# Mutating a nanobody against a Brucella UbiC regulator-associated protein

The target is the UbiC transcription regulator-associated domain-containing protein of Brucella intermedia.

Target sequence: MRRRLGLPEGEILVHMRAVHYGNGQPFQLEDRWVNLRASPELEKADFWQLNANEWLVRNAPYLRADLTFSAENANRRDARLLQTEPGQALLIMHRTTWNALGPITTARVAFQPGHLVSTEKAANRG

Starting nanobody, numbered sequentially along the chain: QVQLQESGGGLVQPGGSLRLSCAASGTISSSAVLGWYRQAPGKERELVASIKNPLQTMYAESVEGRFTISRDNVKNTLYLQMNSLKPEDTAMYYCRDITRDSWGQGTQVTVSS

A model of the two together, with the target as the first chain:
Amino acid sequence: MRRRLGLPEGEILVHMRAVHYGNGQPFQLEDRWVNLRASPELEKADFWQLNANEWLVRNAPYLRADLTFSAENANRRDARLLQTEPGQALLIMHRTTWNALGPITTARVAFQPGHLVSTEKAANRG
Amino acid sequence: QVQLQESGGGLVQPGGSLRLSCAASGTISSSAVLGWYRQAPGKERELVASIKNPLQTMYAESVEGRFTISRDNVKNTLYLQMNSLKPEDTAMYYCRDITRDSWGQGTQVTVSS
């Protein structure tokens, strides 16, 4: 992870893992690396009450974000945590953010089978 | 008013294991975020691991795959299983209720060849 982000040896990385539930069902797995030097507020409990990405956006502003969507077959870990079968098609999102000091966080989010990401286009200028 | 007390530290050889415990004097909310921190001589205190529940954990890169954080809400106890210990793990280890910002007094872990 450190080499992927181009981080100096002196920076401290933490790895968060979370399973998020909706309606009693697991709907996403989050694997997130956070540079503690870029986010001094990370140790506060508040980001645990909400989505970590939402907390970081509010409390650690960024200059750049890269977002990649891909498809992967569920491995055994993802399938167990999402309560589905290995080999199921999953939507995967990778997100990395930077500020002036460098990388803040990078995350892999695996969504439950059948999850949709949609956009709604404005029909005209209203 | 709830007090935190660490135990389980000690001297161990490289490659060895220790299990730290942190007992609370009263009830800790099941929604509280709990954590372990460490401070080596001459260094700043750093986060080692934190947990809200078994499915929401965080680990420092330096301990990933070697340490496991867990909690028992019935016993109001936080644990840190430390495997494959290295000399650089030598530090005073502190339990913290992160949500309430309360700290234990610490337990010494020394890993020496």

All structures and binding changes here are computational predictions, not measurements.

## Ser50Leu

The mutation modeled here is Ser50Leu, and it appears to enhance binding. Ser50, in the binder's CDR2, only grazes the target's Trp48, whereas leucine rests against it, plausibly burying more nonpolar surface. Elsewhere, binder Tyr37 gains a hydrogen bond to target Glu43, and binder Met58 loses contact with target Phe47. This mutant becomes the working design.

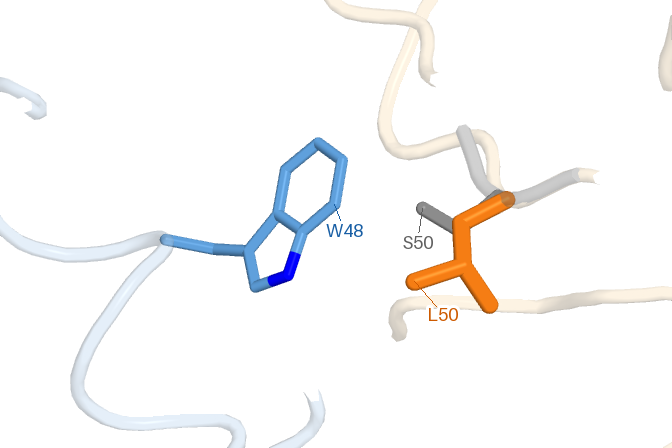
Ser50Leu beside target Trp48, with the old side chain gray, the new one orange and target residues blue. Dashes in these pictures mark polar contacts in a single prediction; the text counts only contacts that most of the models share.

## Lys52Glu and Thr99Ile

For the mutant combining Lys52Glu and Thr99Ile, the predicted strength of binding shrinks. In CDR2, Lys52 lies against target Trp48 and hydrogen-bonds to its backbone, while Thr99 in CDR3 brushes target Ala45. Neither replacement keeps a stable contact, and the nanobody docks differently. Glutamate cannot donate a hydrogen bond as lysine does, which may matter, but the two effects cannot be separated. Both mutations are dropped.

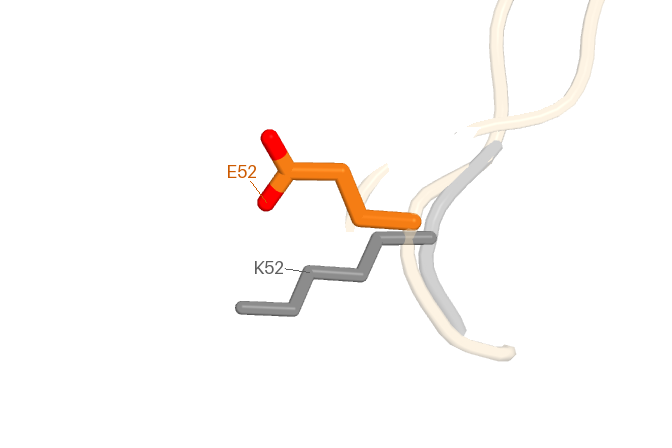
Lys52Glu, with the old binder superimposed on the new pose and no target residue near enough to draw.

## Thr57Glu

The predicted consequence of Thr57Glu is weakened binding. Threonine and glutamate at this CDR2 position make the same backbone-to-backbone hydrogen bond with target Arg17, and the new negative charge forms no salt bridge. The contacts do not explain the loss. The working design keeps Thr57.

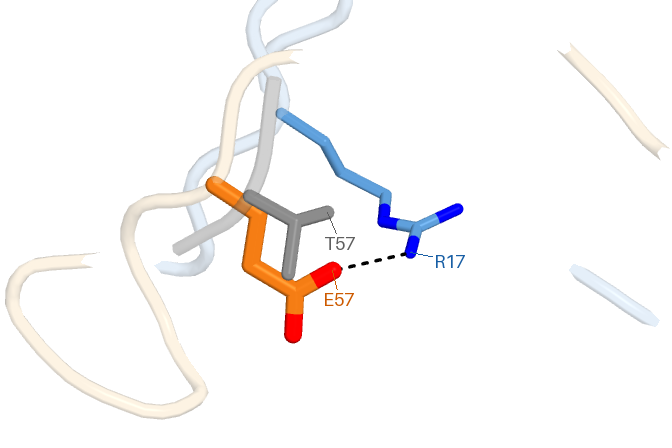
Thr57Glu beside target Arg17.

## Met58Glu

For the Met58Glu mutant, the computed affinity declines sharply. Met58, in CDR2, nestles among the target's Val14, Met16, Leu42 and Trp48; with glutamate, no reliable binding arrangement emerges. Burying a charge in this hydrophobic patch probably costs too much in lost hydration. Methionine stays.

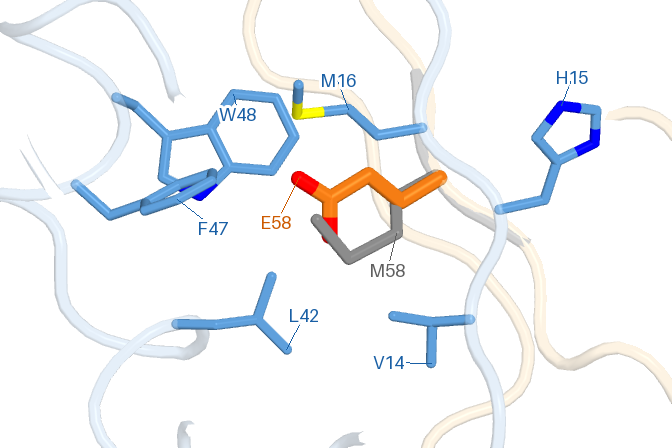
Met58Glu superimposed on the earlier pose, with target Val14, His15, Met16, Leu42, Phe47 and Trp48.

## Gln56Tyr

Gln56Tyr is predicted to give a better binder. Glutamine at this CDR2 position touches target Ala18 and Trp48. Tyrosine keeps both contacts and adds target Met16, suggesting that its broad ring covers this nonpolar surface more fully. Tyr56 joins Leu50 in the working design.

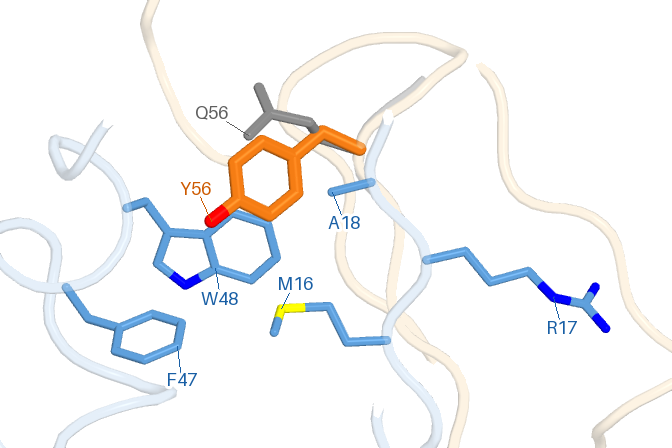
Gln56Tyr with target Met16, Arg17, Ala18, Phe47 and Trp48.

## Ser31Arg

The binder is altered by Ser31Arg, and its modeled grip stays about as it was. Ser31, in CDR1, has no lasting contact with the target, while the longer arginine reaches target Trp48. Arginine often lies favorably against aromatic rings, but an added contact need not bring a net gain. The working design is unchanged.

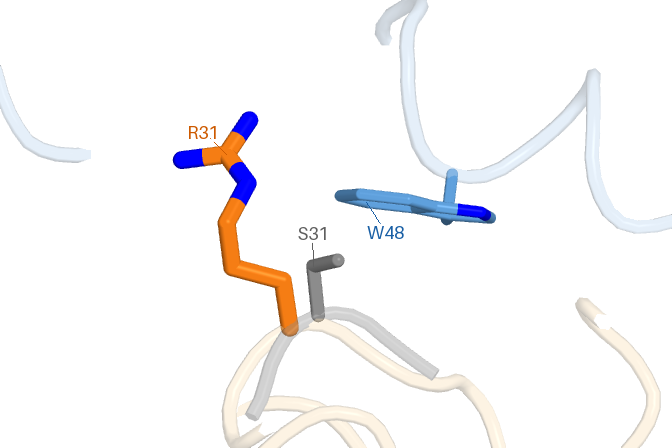
Ser31Arg beside target Trp48.

## Thr57Glu with Tyr56 in place

Modeled on the design that now carries Tyr56, Thr57Glu appears to impair binding severely. Threonine makes its backbone hydrogen bond with target Arg17, but the mutant cannot be placed on the target with confidence, so there are no new contacts to explain the result. Thr57 is retained.

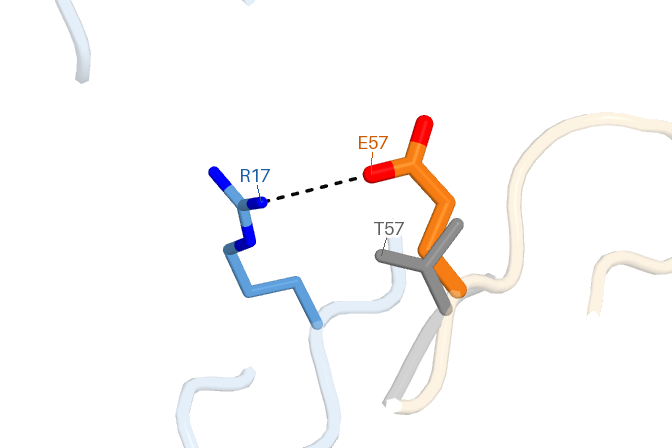
Thr57Glu in the Tyr56 design, with target Arg17.

## Val33Ile

For the Val33Ile mutant, the expected strength of binding shrinks greatly. Val33, in CDR1, sits against target Trp48, and isoleucine yields no dependable pose. It adds only one carbon, so space may be tight in this particular arrangement. Valine stays.

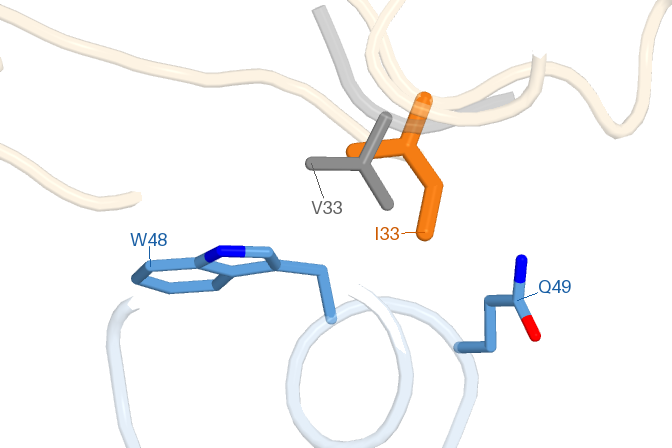
Val33Ile with target Trp48 and Gln49.

## Thr99Asp

The computed consequence of Thr99Asp is essentially preserved binding. Both side chains merely skim target Ala45. This CDR3 position seems peripheral enough for a charge to remain in water, unlike position 58. The mutation is not carried forward.

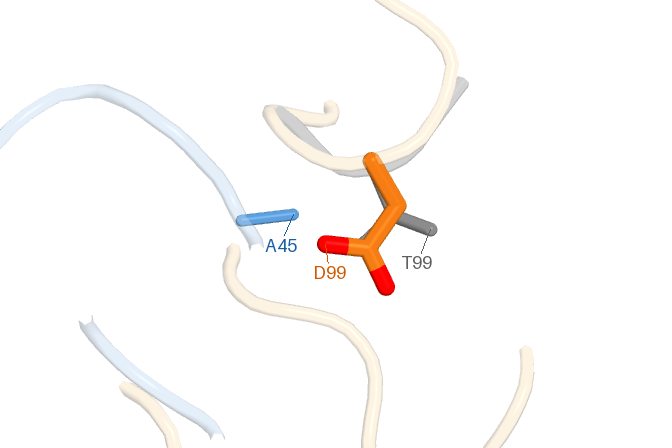
Thr99Asp beside target Ala45.

## Leu50Trp

For the Leu50Trp mutant, the predicted affinity declines. Tryptophan keeps leucine's contact with target Trp48 and also reaches target Gln49, yet touching more residues does not help. Serine, leucine and tryptophan together suggest a best fit at intermediate size, with the rigid double ring perhaps too bulky. Leu50 remains.

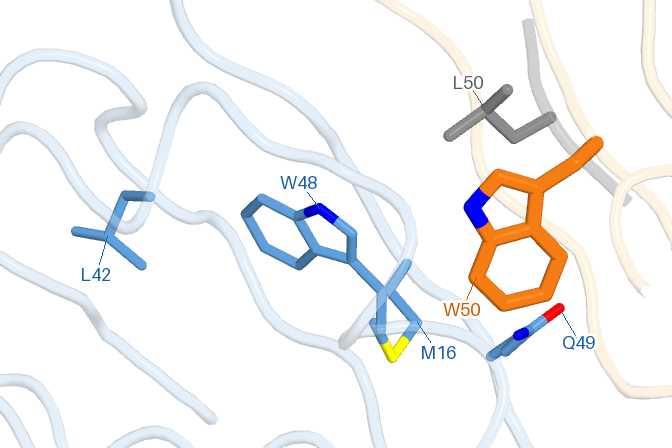
Leu50Trp with target Met16, Leu42, Trp48 and Gln49.

## Ser31Arg and Thr57Glu

Together, Ser31Arg and Thr57Glu are predicted to give a better binder. Arg31, replacing a serine with no stable contact, meets target Trp48 and forms a salt bridge with target Asp46. Glu57 keeps the backbone bond to target Arg17 and now adds a salt bridge to it.

The pose also shifts. Binder Leu50 moves from target Trp48 to Glu43, binder Val33 meets target Asp46, and binder Lys52 hydrogen-bonds to the backbone of target Leu42. Binder Leu55 loses both its packing and its backbone bond with target Val19.

On this same background, Ser31Arg alone is neutral and Thr57Glu alone is very harmful in the predictions, so the gain belongs to the pair. Perhaps both salt bridges are accessible only in the shifted pose. Both mutations enter the working design.

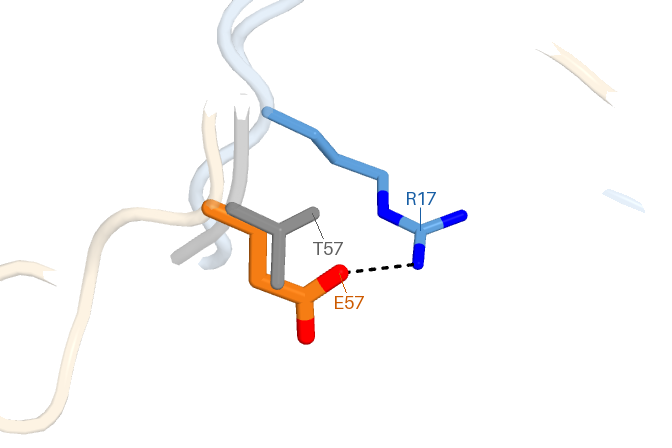
Thr57Glu in the double mutant, with target Arg17.

## Val33Ile with Arg31 and Glu57 in place

The binder is again altered by Val33Ile, and its predicted grip is kept roughly as it was. Val33 now lies against target Asp46, and isoleucine touches both Asp46 and Lys44. This loop surface seems to leave room for the extra carbon, so tolerance of a mutation can depend on the pose. The working design keeps valine.

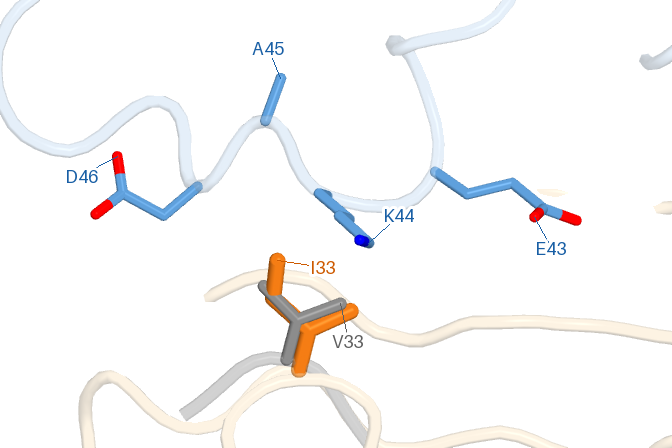
Val33Ile with target Glu43, Lys44, Ala45 and Asp46.

## Lys52Val

The next mutation modeled is Lys52Val, and it appears to impair binding greatly. Lys52 now hydrogen-bonds to the backbone of target Leu42, Glu43 and Ala45 and lies along target Phe47. Valine only brushes target Trp48, and the pose shifts. Binder Val33 and Asn53 lose their contacts with target Asp46, and binder Ile98 loses target Lys44.

Lysine's positive tip suits the backbone carbonyls exposed at the end of a helix. Neither valine nor the earlier glutamate can donate such bonds, which supports an anchoring role. Lys52 stays.

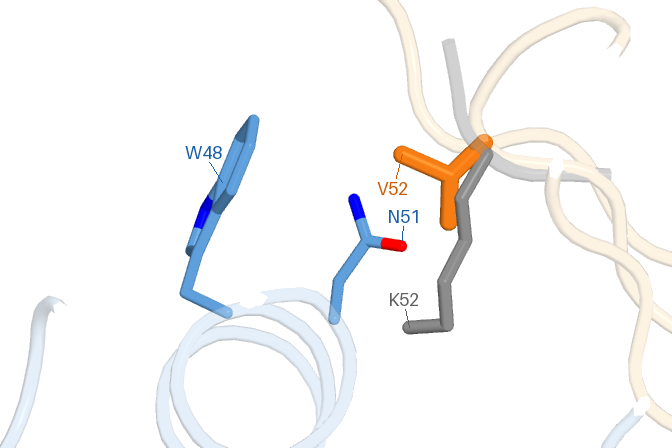
Lys52Val, with the old binder superimposed on the new pose, beside target Trp48 and Asn51.

## Tyr56Ile

For the Tyr56Ile mutant, the computed strength of binding shrinks markedly. Tyr56 now contacts target Ala18, His20, Phe47 and Ala52, and hydrogen-bonds to target Glu30 and the Ala52 backbone. Isoleucine reaches only target Met16 and Phe47 and makes neither bond.

Binder Asn53 also loses its hydrogen bond to the target's Phe47 backbone. New contacts from binder Leu55 to target Tyr21 and from binder Glu64 to target His15 evidently do not compensate. Tyrosine is retained.

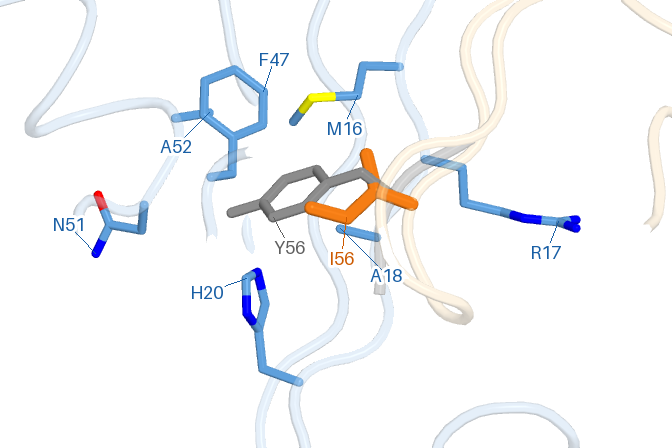
Tyr56Ile with target Met16, Arg17, Ala18, His20, Phe47, Asn51 and Ala52.

## Tyr56Leu

The expected consequence of Tyr56Leu is greatly weakened binding. Leucine also removes the ring and hydroxyl, and no trustworthy pose results. Since tyrosine outperforms polar glutamine and both aliphatic residues, the site probably rewards a broad ring and a hydrogen-bonding tip together. Tyr56 stays.

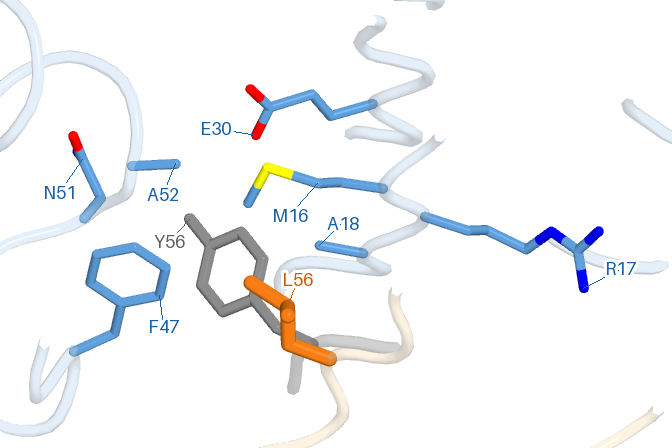
Tyr56Leu with target Met16, Arg17, Ala18, Glu30, Phe47, Asn51 and Ala52.

## Pro54Gly

For the Pro54Gly mutant, the predicted affinity improves. Neither residue holds a steady contact with the target, so the effect is probably indirect: exchanging rigid proline for flexible glycine may let CDR2 settle differently. Binder Leu55 gains contact with target Ala18, while binder Asn53 gives up its hydrogen bond to the target's Asp46 backbone. Gly54 is carried forward.

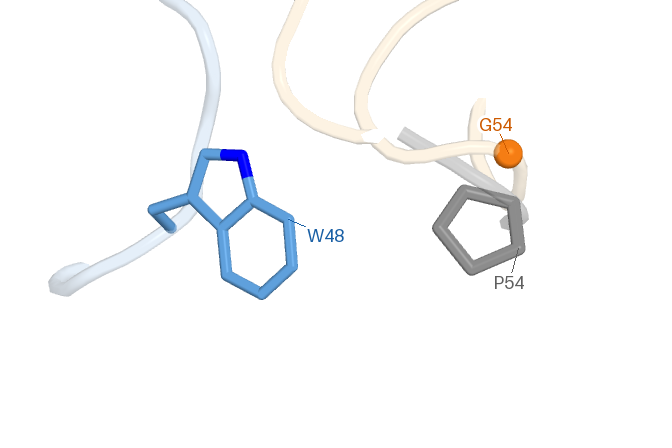
Pro54Gly near target Trp48.

## What this target wants from a binder

The best design carries Ser31Arg, Ser50Leu, Pro54Gly, Gln56Tyr and Thr57Glu. It is predicted to bind far better than the starting nanobody, with a confidently modeled interface.

Final sequence: QVQLQESGGGLVQPGGSLRLSCAASGTISSRAVLGWYRQAPGKERELVALIKNGLYEMYAESVEGRFTISRDNVKNTLYLQMNSLKPEDTAMYYCRDITRDSWGQGTQVTVSS

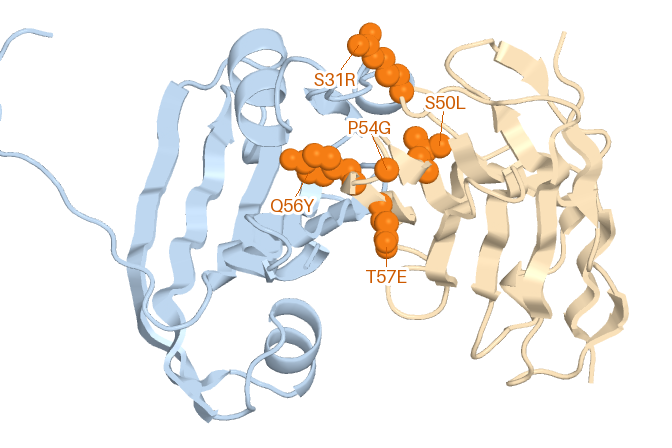
The final complex, with the target pale blue, the binder pale orange and side chains that differ from the start as orange spheres.

The predictions favor a binder that runs along the target's strand from Leu13 to Arg17, held by backbone hydrogen bonds from binder Glu57, Tyr59 and Glu61. Framework Glu61 also forms a salt bridge with target Arg2, although neither position 59 nor 61 is tested by mutation.

Three CDR2 side chains appear to carry the interface. Position 52 favors lysine, donating hydrogen bonds to the backbone of target Leu42, Glu43 and Ala45. Position 56 favors tyrosine, lying against target Ala18 and Phe47 and bonding to Glu30 and the Ala52 backbone. Position 58 favors nonpolar methionine among target Val14, Met16 and Leu42.

Around them, the predictions favor medium-sized leucine at binder position 50 and flexible glycine at 54. Glu57, facing target Arg17, helps only alongside Arg31, which in the final complex rests on target Trp48 without its Asp46 salt bridge.

The changes to avoid, according to the predictions, are a negative charge at 58, loss of lysine at 52, isoleucine or leucine at 56, tryptophan at 50 and Glu57 on its own. Enlarging Val33 is at best neutral.